# Mutating a minibinder against FMN reductase

The target was FMN reductase from Hyphomicrobiales.

Target sequence: MTHRFQTVESADYRNGMARLAAAVNIVTTRTADGRFGFTASAVCSVSDAPATLLACINRTSSCFPAFDRARFFSVNTLAPSHEALSDLFGGKTSMTERFSSGRWVEGRTGVPVLEDALVSFECELANAFDEGTHRVLFGRVIDLRSSDQEAALLYYSRRYVAWNNS

Starting binder: SREEIREEMLEFHLKNLREIFEELVEEDPDITAEDLREIVDSMLDNYEEALLGVFSADEIAAAKAEFEAKAEEVLAEFLAR

A model of the two together, with the target as the first chain:
Amino acid sequence: MTHRFQTVESADYRNGMARLAAAVNIVTTRTADGRFGFTASAVCSVSDAPATLLACINRTSSCFPAFDRARFFSVNTLAPSHEALSDLFGGKTSMTERFSSGRWVEGRTGVPVLEDALVSFECELANAFDEGTHRVLFGRVIDLRSSDQEAALLYYSRRYVAWNNS
Amino acid sequence: SREEIREEMLEFHLKNLREIFEELVEEDPDITAEDLREIVDSMLDNYEEALLGVFSADEIAAAKAEFEAKAEEVLAEFLAR
Repeated sequence: MTHRFQTVESADYRNGMARLAAAVNIVTTRTADGRFGFTASAVCSVSDAPATLLACINRTSSCFPAFDRARFFSVNTLAPSHEALSDLFGGKTSMTERFSSGRWVEGRTGVPVLEDALVSFECELANAFDEGTHRVLFGRVIDLRSSDQEAALLYYSRRYVAWNNS
Repeated sequence: SREEIREEMLEFHLKNLREIFEELVEEDPDITAEDLREIVDSMLDNYEEALLGVFSADEIAAAKAEFEAKAEEVLAEFLAR
């Protein structure tokens, strides 16, 4: 038997992760049943050749059934003007309510894309695997759109922070 | 039908809960009853969220009660292992 280290307590982990400043994103998809999306900070670059990112979804999420079947999804990095939208997509709200706000347009693959996001990535699912309570989605980036927004919406110490590189 | 959709959503979420529990118990020897309980509570909240805008408040309350009762059975099964 191989010796294993005990993982940290969940509360300690959450407190530690609160100190890891992160960009705030909205991840979306579309199915025959409609548009789905959730607020996420667990997004990062994987490779630039081929262009690949990852995004994590909680397998208990109301969105998970849609993302379990998804071939395409978008990642929309938020600007400070989207703080209310971030709360909406991260709260206890219906999909109809979520998509009633924000300026959503149809991407190349039909998934919702936030037109005025700081940057949006339209992805084809390349791979996925489950780790604990989450699924890691690897997205091949097939389209990329930037707006003239200059400031980023970050999440740090359980608060939104606007950051401008000026 | 609406009833069929509700039943399919219930079955999907219970199956998903069981799969998550199987994987966590197998992969994390330090997982606690409280950890498993947090997952049930999270899924119950998310189940309610999935019903918003589609079902009435009374229908949602009934569906939540049914999901919670069945999820407690799943939790008890895994705690008895």

Every structure and outcome here was computed, and none was measured.

## Trial 1: M43->Y + N46->D

Here's the deal with M43->Y + N46->D: it was predicted to bind worse than the starting design, the first template. Both original residues, on binder helix 2, lay against target T60, and N46 also hydrogen-bonded to it and touched target S61. The variant could not be placed reliably. Added bulk or charge may have suited this spot poorly, but neither was tested alone.

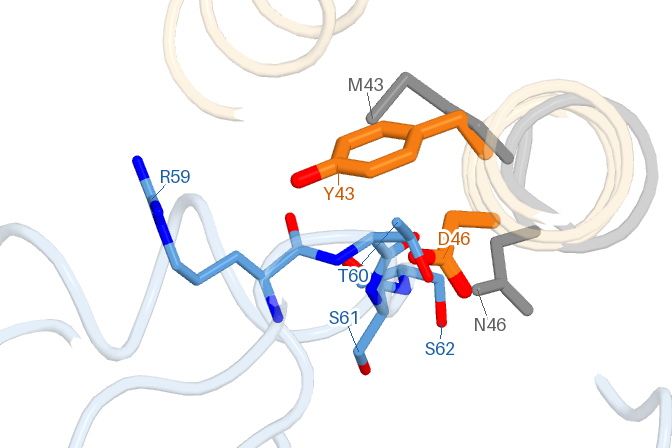
M43->Y + N46->D overlaid on the template's pose near target R59, T60, S61 and S62, with old side chains gray, new ones orange and target residues blue. Each close-up shows one of several predicted models, with close polar atoms joined by dashes; the description keeps to bonds found in a majority of the models.

## Trial 2: I20->F

The I20->F variant was predicted to bind worse than the template. I20, on binder helix 1, had rested against target R59, while the variant's position was uncertain. A rigid aromatic ring may have needed more room than was available.

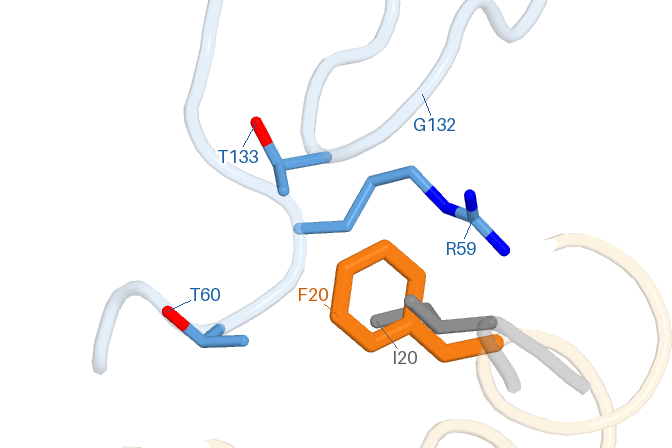
I20->F beside target R59, T60, G132 and T133.

## Trial 3: N16->E

According to the prediction, N16->E bound worse than the template. On binder helix 1, N16 had hydrogen-bonded to the backbone of target R59 and leaned on target F64. No dependable arrangement emerged for glutamate, though burying a charge beside a hydrophobic ring would plausibly be costly.

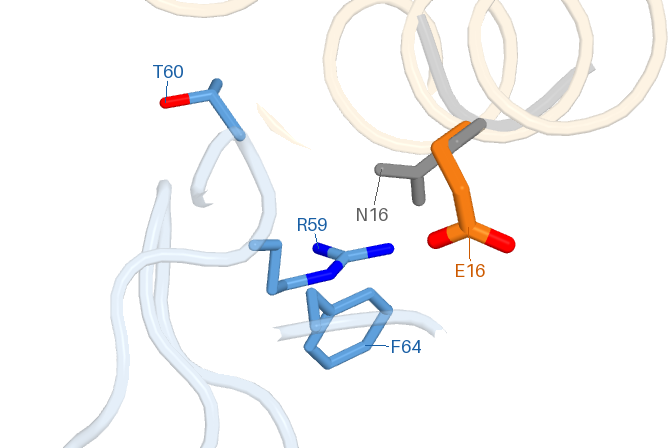
N16->E overlaid on the template's pose near target R59, T60 and F64.

## Trial 4: H13->F

Predicted affinity went up with H13->F, and this variant became the template. Histidine on binder helix 1 had only grazed target P65, whereas phenylalanine packed against it. Aromatic rings pair well with proline, which probably helped. Elsewhere, binder E19 gained a salt bridge to target R59, and binder S42 lost its hydrogen bond to target T60.

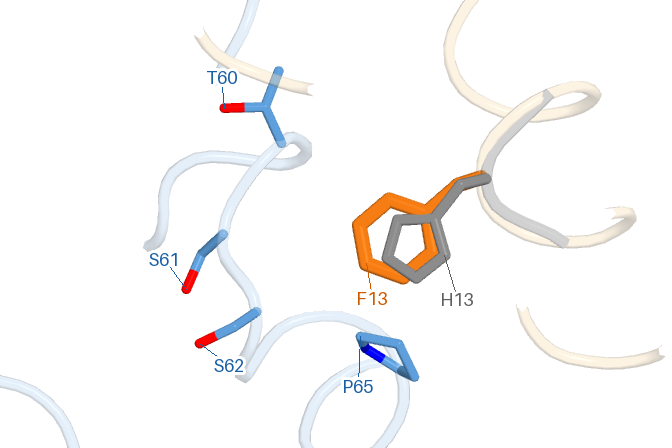
H13->F beside target T60, S61, S62 and P65.

## Trial 5: E49->Q

In this model, E49->Q appeared to leave the binder worse at binding. E49, on binder helix 2, had touched target K92, hydrogen-bonded to target S62 and formed a salt bridge with target R98. The variant's contacts were unresolved, but glutamine is similar in shape and neutral, suggesting that the charge mattered.

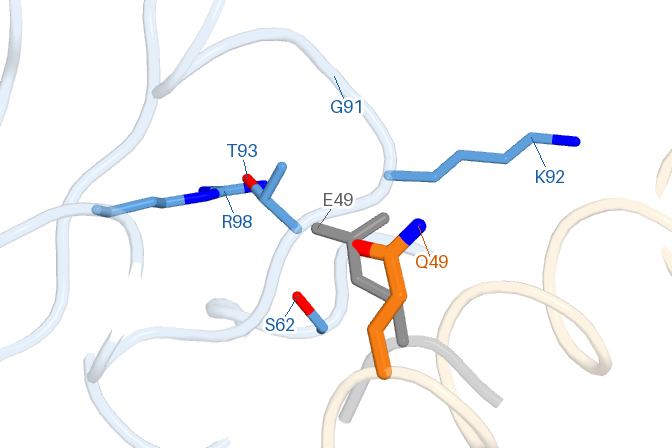
E49->Q among target S62, G91, K92, T93 and R98.

## Trial 6: L52->I

With L52->I, the binder was predicted to hold the target less tightly. L52, in a binder loop, had nestled against target K92, T93 and S94, and the variant had no trustworthy placement. Isoleucine is also hydrophobic but branches nearer the backbone, so shape was probably important.

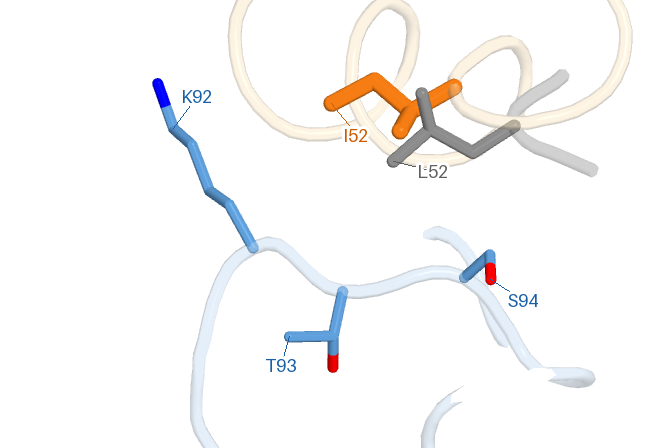
L52->I beside target K92, T93 and S94.

## Trial 7: E23->D + E27->Q

The verdict on E23->D + E27->Q was better predicted binding, and both helix 1 mutations entered the template. The shorter D23 kept the salt bridge to target R59, although it sat near the like charge of target D130. E27 had only brushed target R4, while neutral Q27 hydrogen-bonded to the backbone of target G132. Binder L24 regained contact with that glycine, and binder E19 lost its salt bridge. Removing a charge near the target's acidic D130 and E131 may have helped, but neither mutation was isolated.

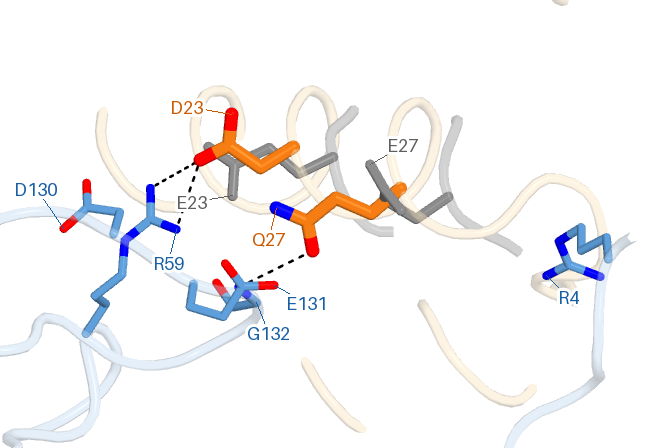
E23->D + E27->Q near target R4, R59, D130, E131 and G132.

## Trial 8: N16->F + I20->V

The N16->F + I20->V variant was predicted to bind far worse. Both original helix 1 residues had contacted target R59, and the new contacts could not be established. Phenylalanine is bulkier than asparagine, while valine offers less packing surface than isoleucine. Either could have spoiled the fit.

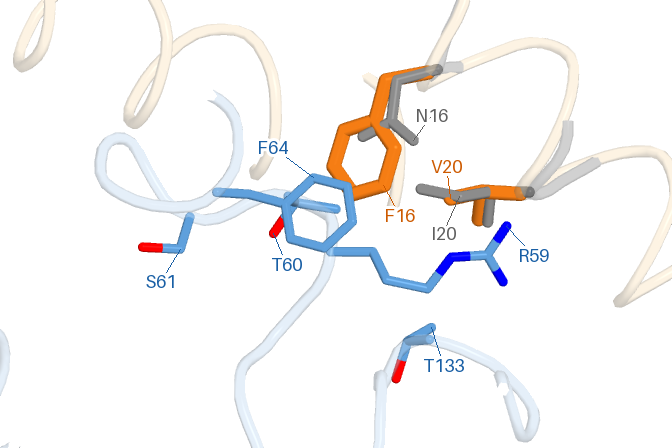
N16->F + I20->V overlaid on the template's pose near target R59, T60, S61, F64 and T133.

## Trial 9: P29->D + D45->R

By the prediction, P29->D + D45->R bound far worse than the template. The binder's loop residue P29 had rested on target R4, and D45 on helix 2 had lightly touched target K92. With no reliable complex to inspect, two explanations remained plausible: losing proline loosened the loop, or arginine repelled the target's lysine.

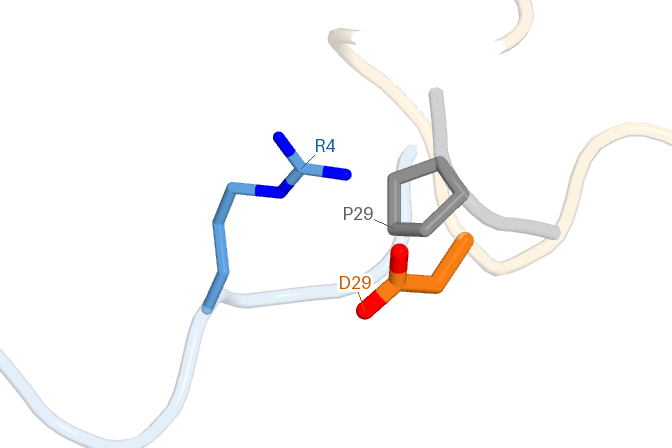
P29->D beside target R4.

## Trial 10: L24->A

Computed affinity fell sharply with L24->A. Leucine had reached from binder helix 1 to target G132, and the variant's placement was unclear. Alanine's lone methyl group may have been too small to cover that surface or to support the binder's own fold.

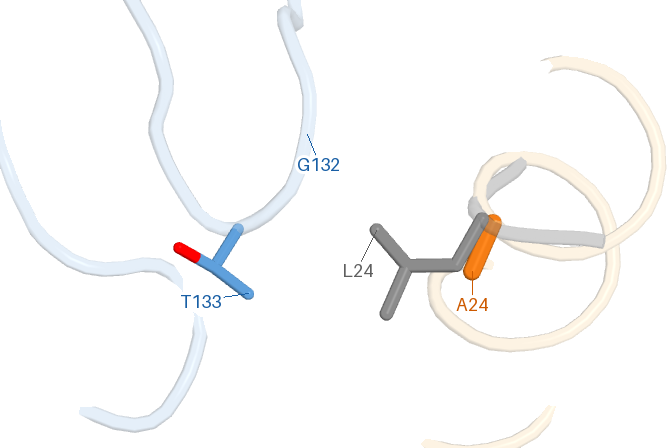
L24->A beside target G132 and T133.

## Trial 11: D23->E + L52->G

As modelled, D23->E + L52->G left the binder far worse at binding. Binder E23 kept the bridge to target R59 and added a hydrogen bond to target G132's backbone. In the binder's loop, G52 made no lasting contact where leucine had covered target T93 and S94. Binder E48 also lost its bridge to target K92, while binder E19 regained one to target R59. Losing leucine seemed the likelier cause given trial 6, though the two mutations were not separated.

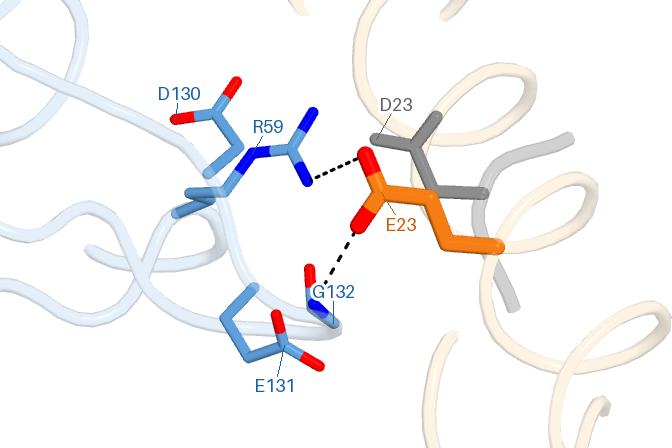
D23->E near target R59, D130, E131 and G132.

## Trial 12: N16->Q + A50->Q

With N16->Q + A50->Q, the binder was expected to bind far less tightly. Binder N16 had engaged target R59 and F64, and A50 on helix 2 had sat against target S62. Both replacements were longer and could have crowded the interface, but the modelled complex was too uncertain to tell.

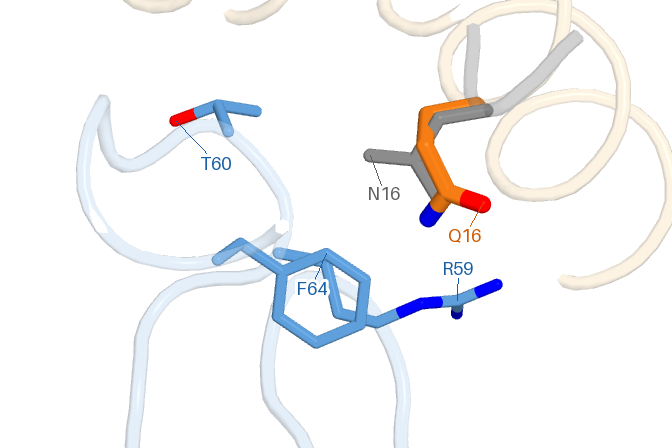
N16->Q beside target R59, T60 and F64.

## Trial 13: N16->Q + S42->E

Here's how N16->Q + S42->E fared: it was predicted to bind better and became the template. Binder Q16 stayed against target F64 but gave up the backbone hydrogen bond to target R59. On helix 2, S42 had scarcely reached target T60, whereas the longer E42 lay against it and hydrogen-bonded to target N58. Binder F13 also gained contact with target S61.

Neither mutation could take sole credit. Still, glutamine was tolerated at position 16 here, which pointed to A50->Q as the likelier problem in trial 12.

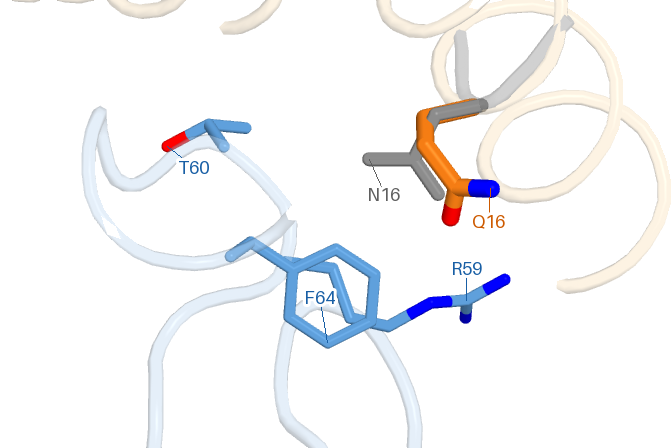
N16->Q with target R59, T60 and F64.

## Trial 14: N46->G

The N46->G variant was predicted to bind better and was carried forward. Asparagine on binder helix 2 had hydrogen-bonded to target T60, while glycine only skimmed target T60, S61 and S62. Binder L24 also lost contact with target G132, and binder E42 lost its bond to target N58. These losses did not explain the improvement. Perhaps removing the side chain relieved strain or the cost of burying a polar group.

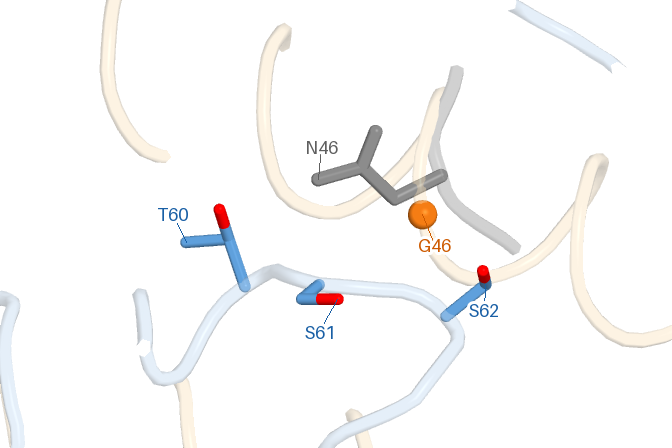
N46->G beside target T60, S61 and S62.

## Trial 15: I20->Y + D45->Y

According to the prediction, I20->Y + D45->Y bound far worse than the template. Binder Y20 lay against target T60 and T133 instead of R59. Binder Y45 touched target K92 but could not replace aspartate's salt bridge to it, and binder F13 lost contact with target S61. Either the missing charge or the bulk at position 20, echoing trial 2, could have been responsible.

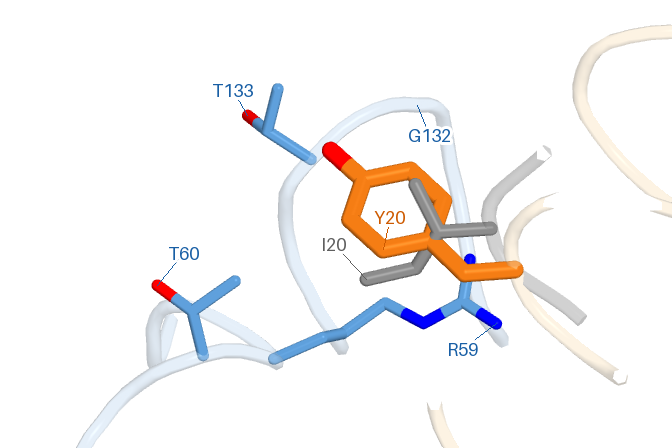
I20->Y near target R59, T60, G132 and T133.

## Trial 16: F12->I + L52->R

Predicted affinity dropped steeply with F12->I + L52->R. On binder helix 1, F12 had spanned target F64, P65 and D68, while isoleucine reached only P65. Binder R52 touched target K92 and hydrogen-bonded to its backbone, but abandoned leucine's contacts with target T93 and S94.

Binder M9 and F13 both lost their hold on target P65, although binder Q16 gained contact with it and hydrogen bonds to the backbones of target R59 and S61. The new bonds apparently could not offset the pair's loss of hydrophobic packing.

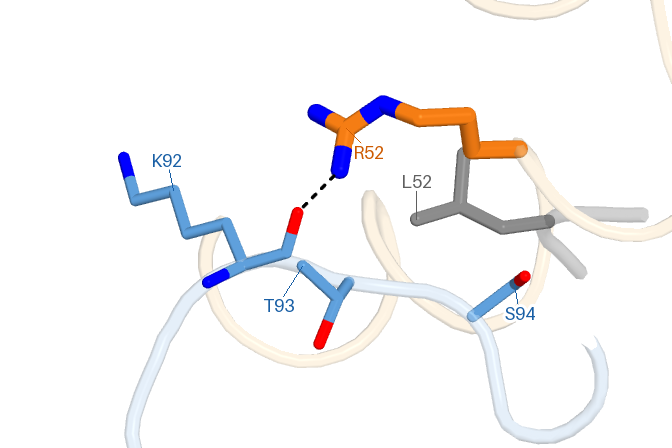
L52->R beside target K92, T93 and S94.

## Trial 17: D30->E

In this model, D30->E left the binder about as good at binding, so the template kept D30. That loop aspartate had hydrogen-bonded to target Q6, which glutamate hardly reached, while binder L24 regained contact with target G132. These changes may have been minor or may have cancelled out.

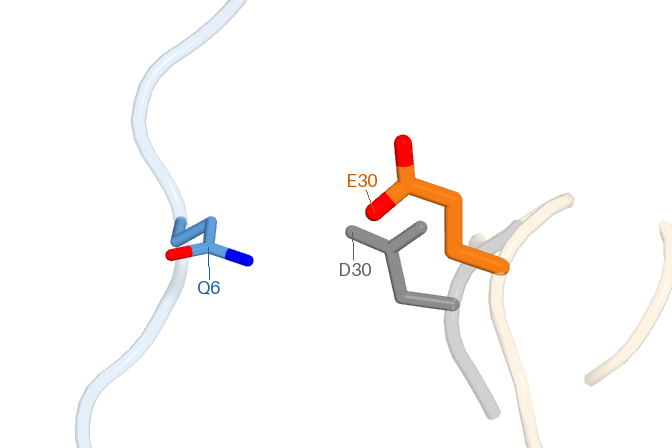
D30->E beside target Q6.

## The final design

The best design came from trial 14 and carried H13->F + N16->Q + E23->D + E27->Q + S42->E + N46->G. It was predicted to bind far better than the start, with a confidently modelled interface.

Final binder: SREEIREEMLEFFLKQLREIFEDLVEQDPDITAEDLREIVDEMLDGYEEALLGVFSADEIAAAKAEFEAKAEEVLAEFLAR

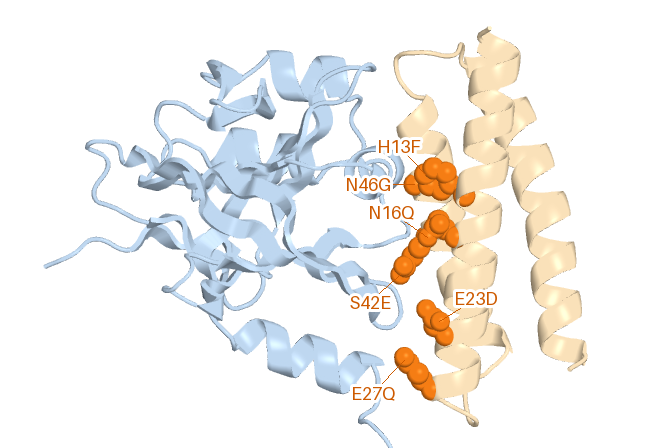
The final complex, with the target pale blue, the binder pale orange and side chains that differ from the start as orange spheres.

## What this target wants from a binder

The predictions favored hydrophobic packing in two places: aromatic binder residues F12 and F13 around target P65, with Q16 alongside on target F64, and binder L52 against the target's K92 to S94 loop.

They also favored acidic side chains facing the target's basic ones. Binder E19 and D23 paired with target R59, binder D45 and E48 with target K92, and binder E49 with target R98. Of these charges, only E49's was removed on its own.

Near target T60 to S62, the preferred binder had small residues, G46 and A50. Q27 and E42 each arrived in a favorable pair, so their individual value remained uncertain.

The predictions argued against aromatic bulk at binder position 20, a negative charge at 16, trimming L24 to alanine, neutralizing E49 or replacing L52. Overall, they appeared to reward fit and complementary charge more consistently than extra hydrogen bonds.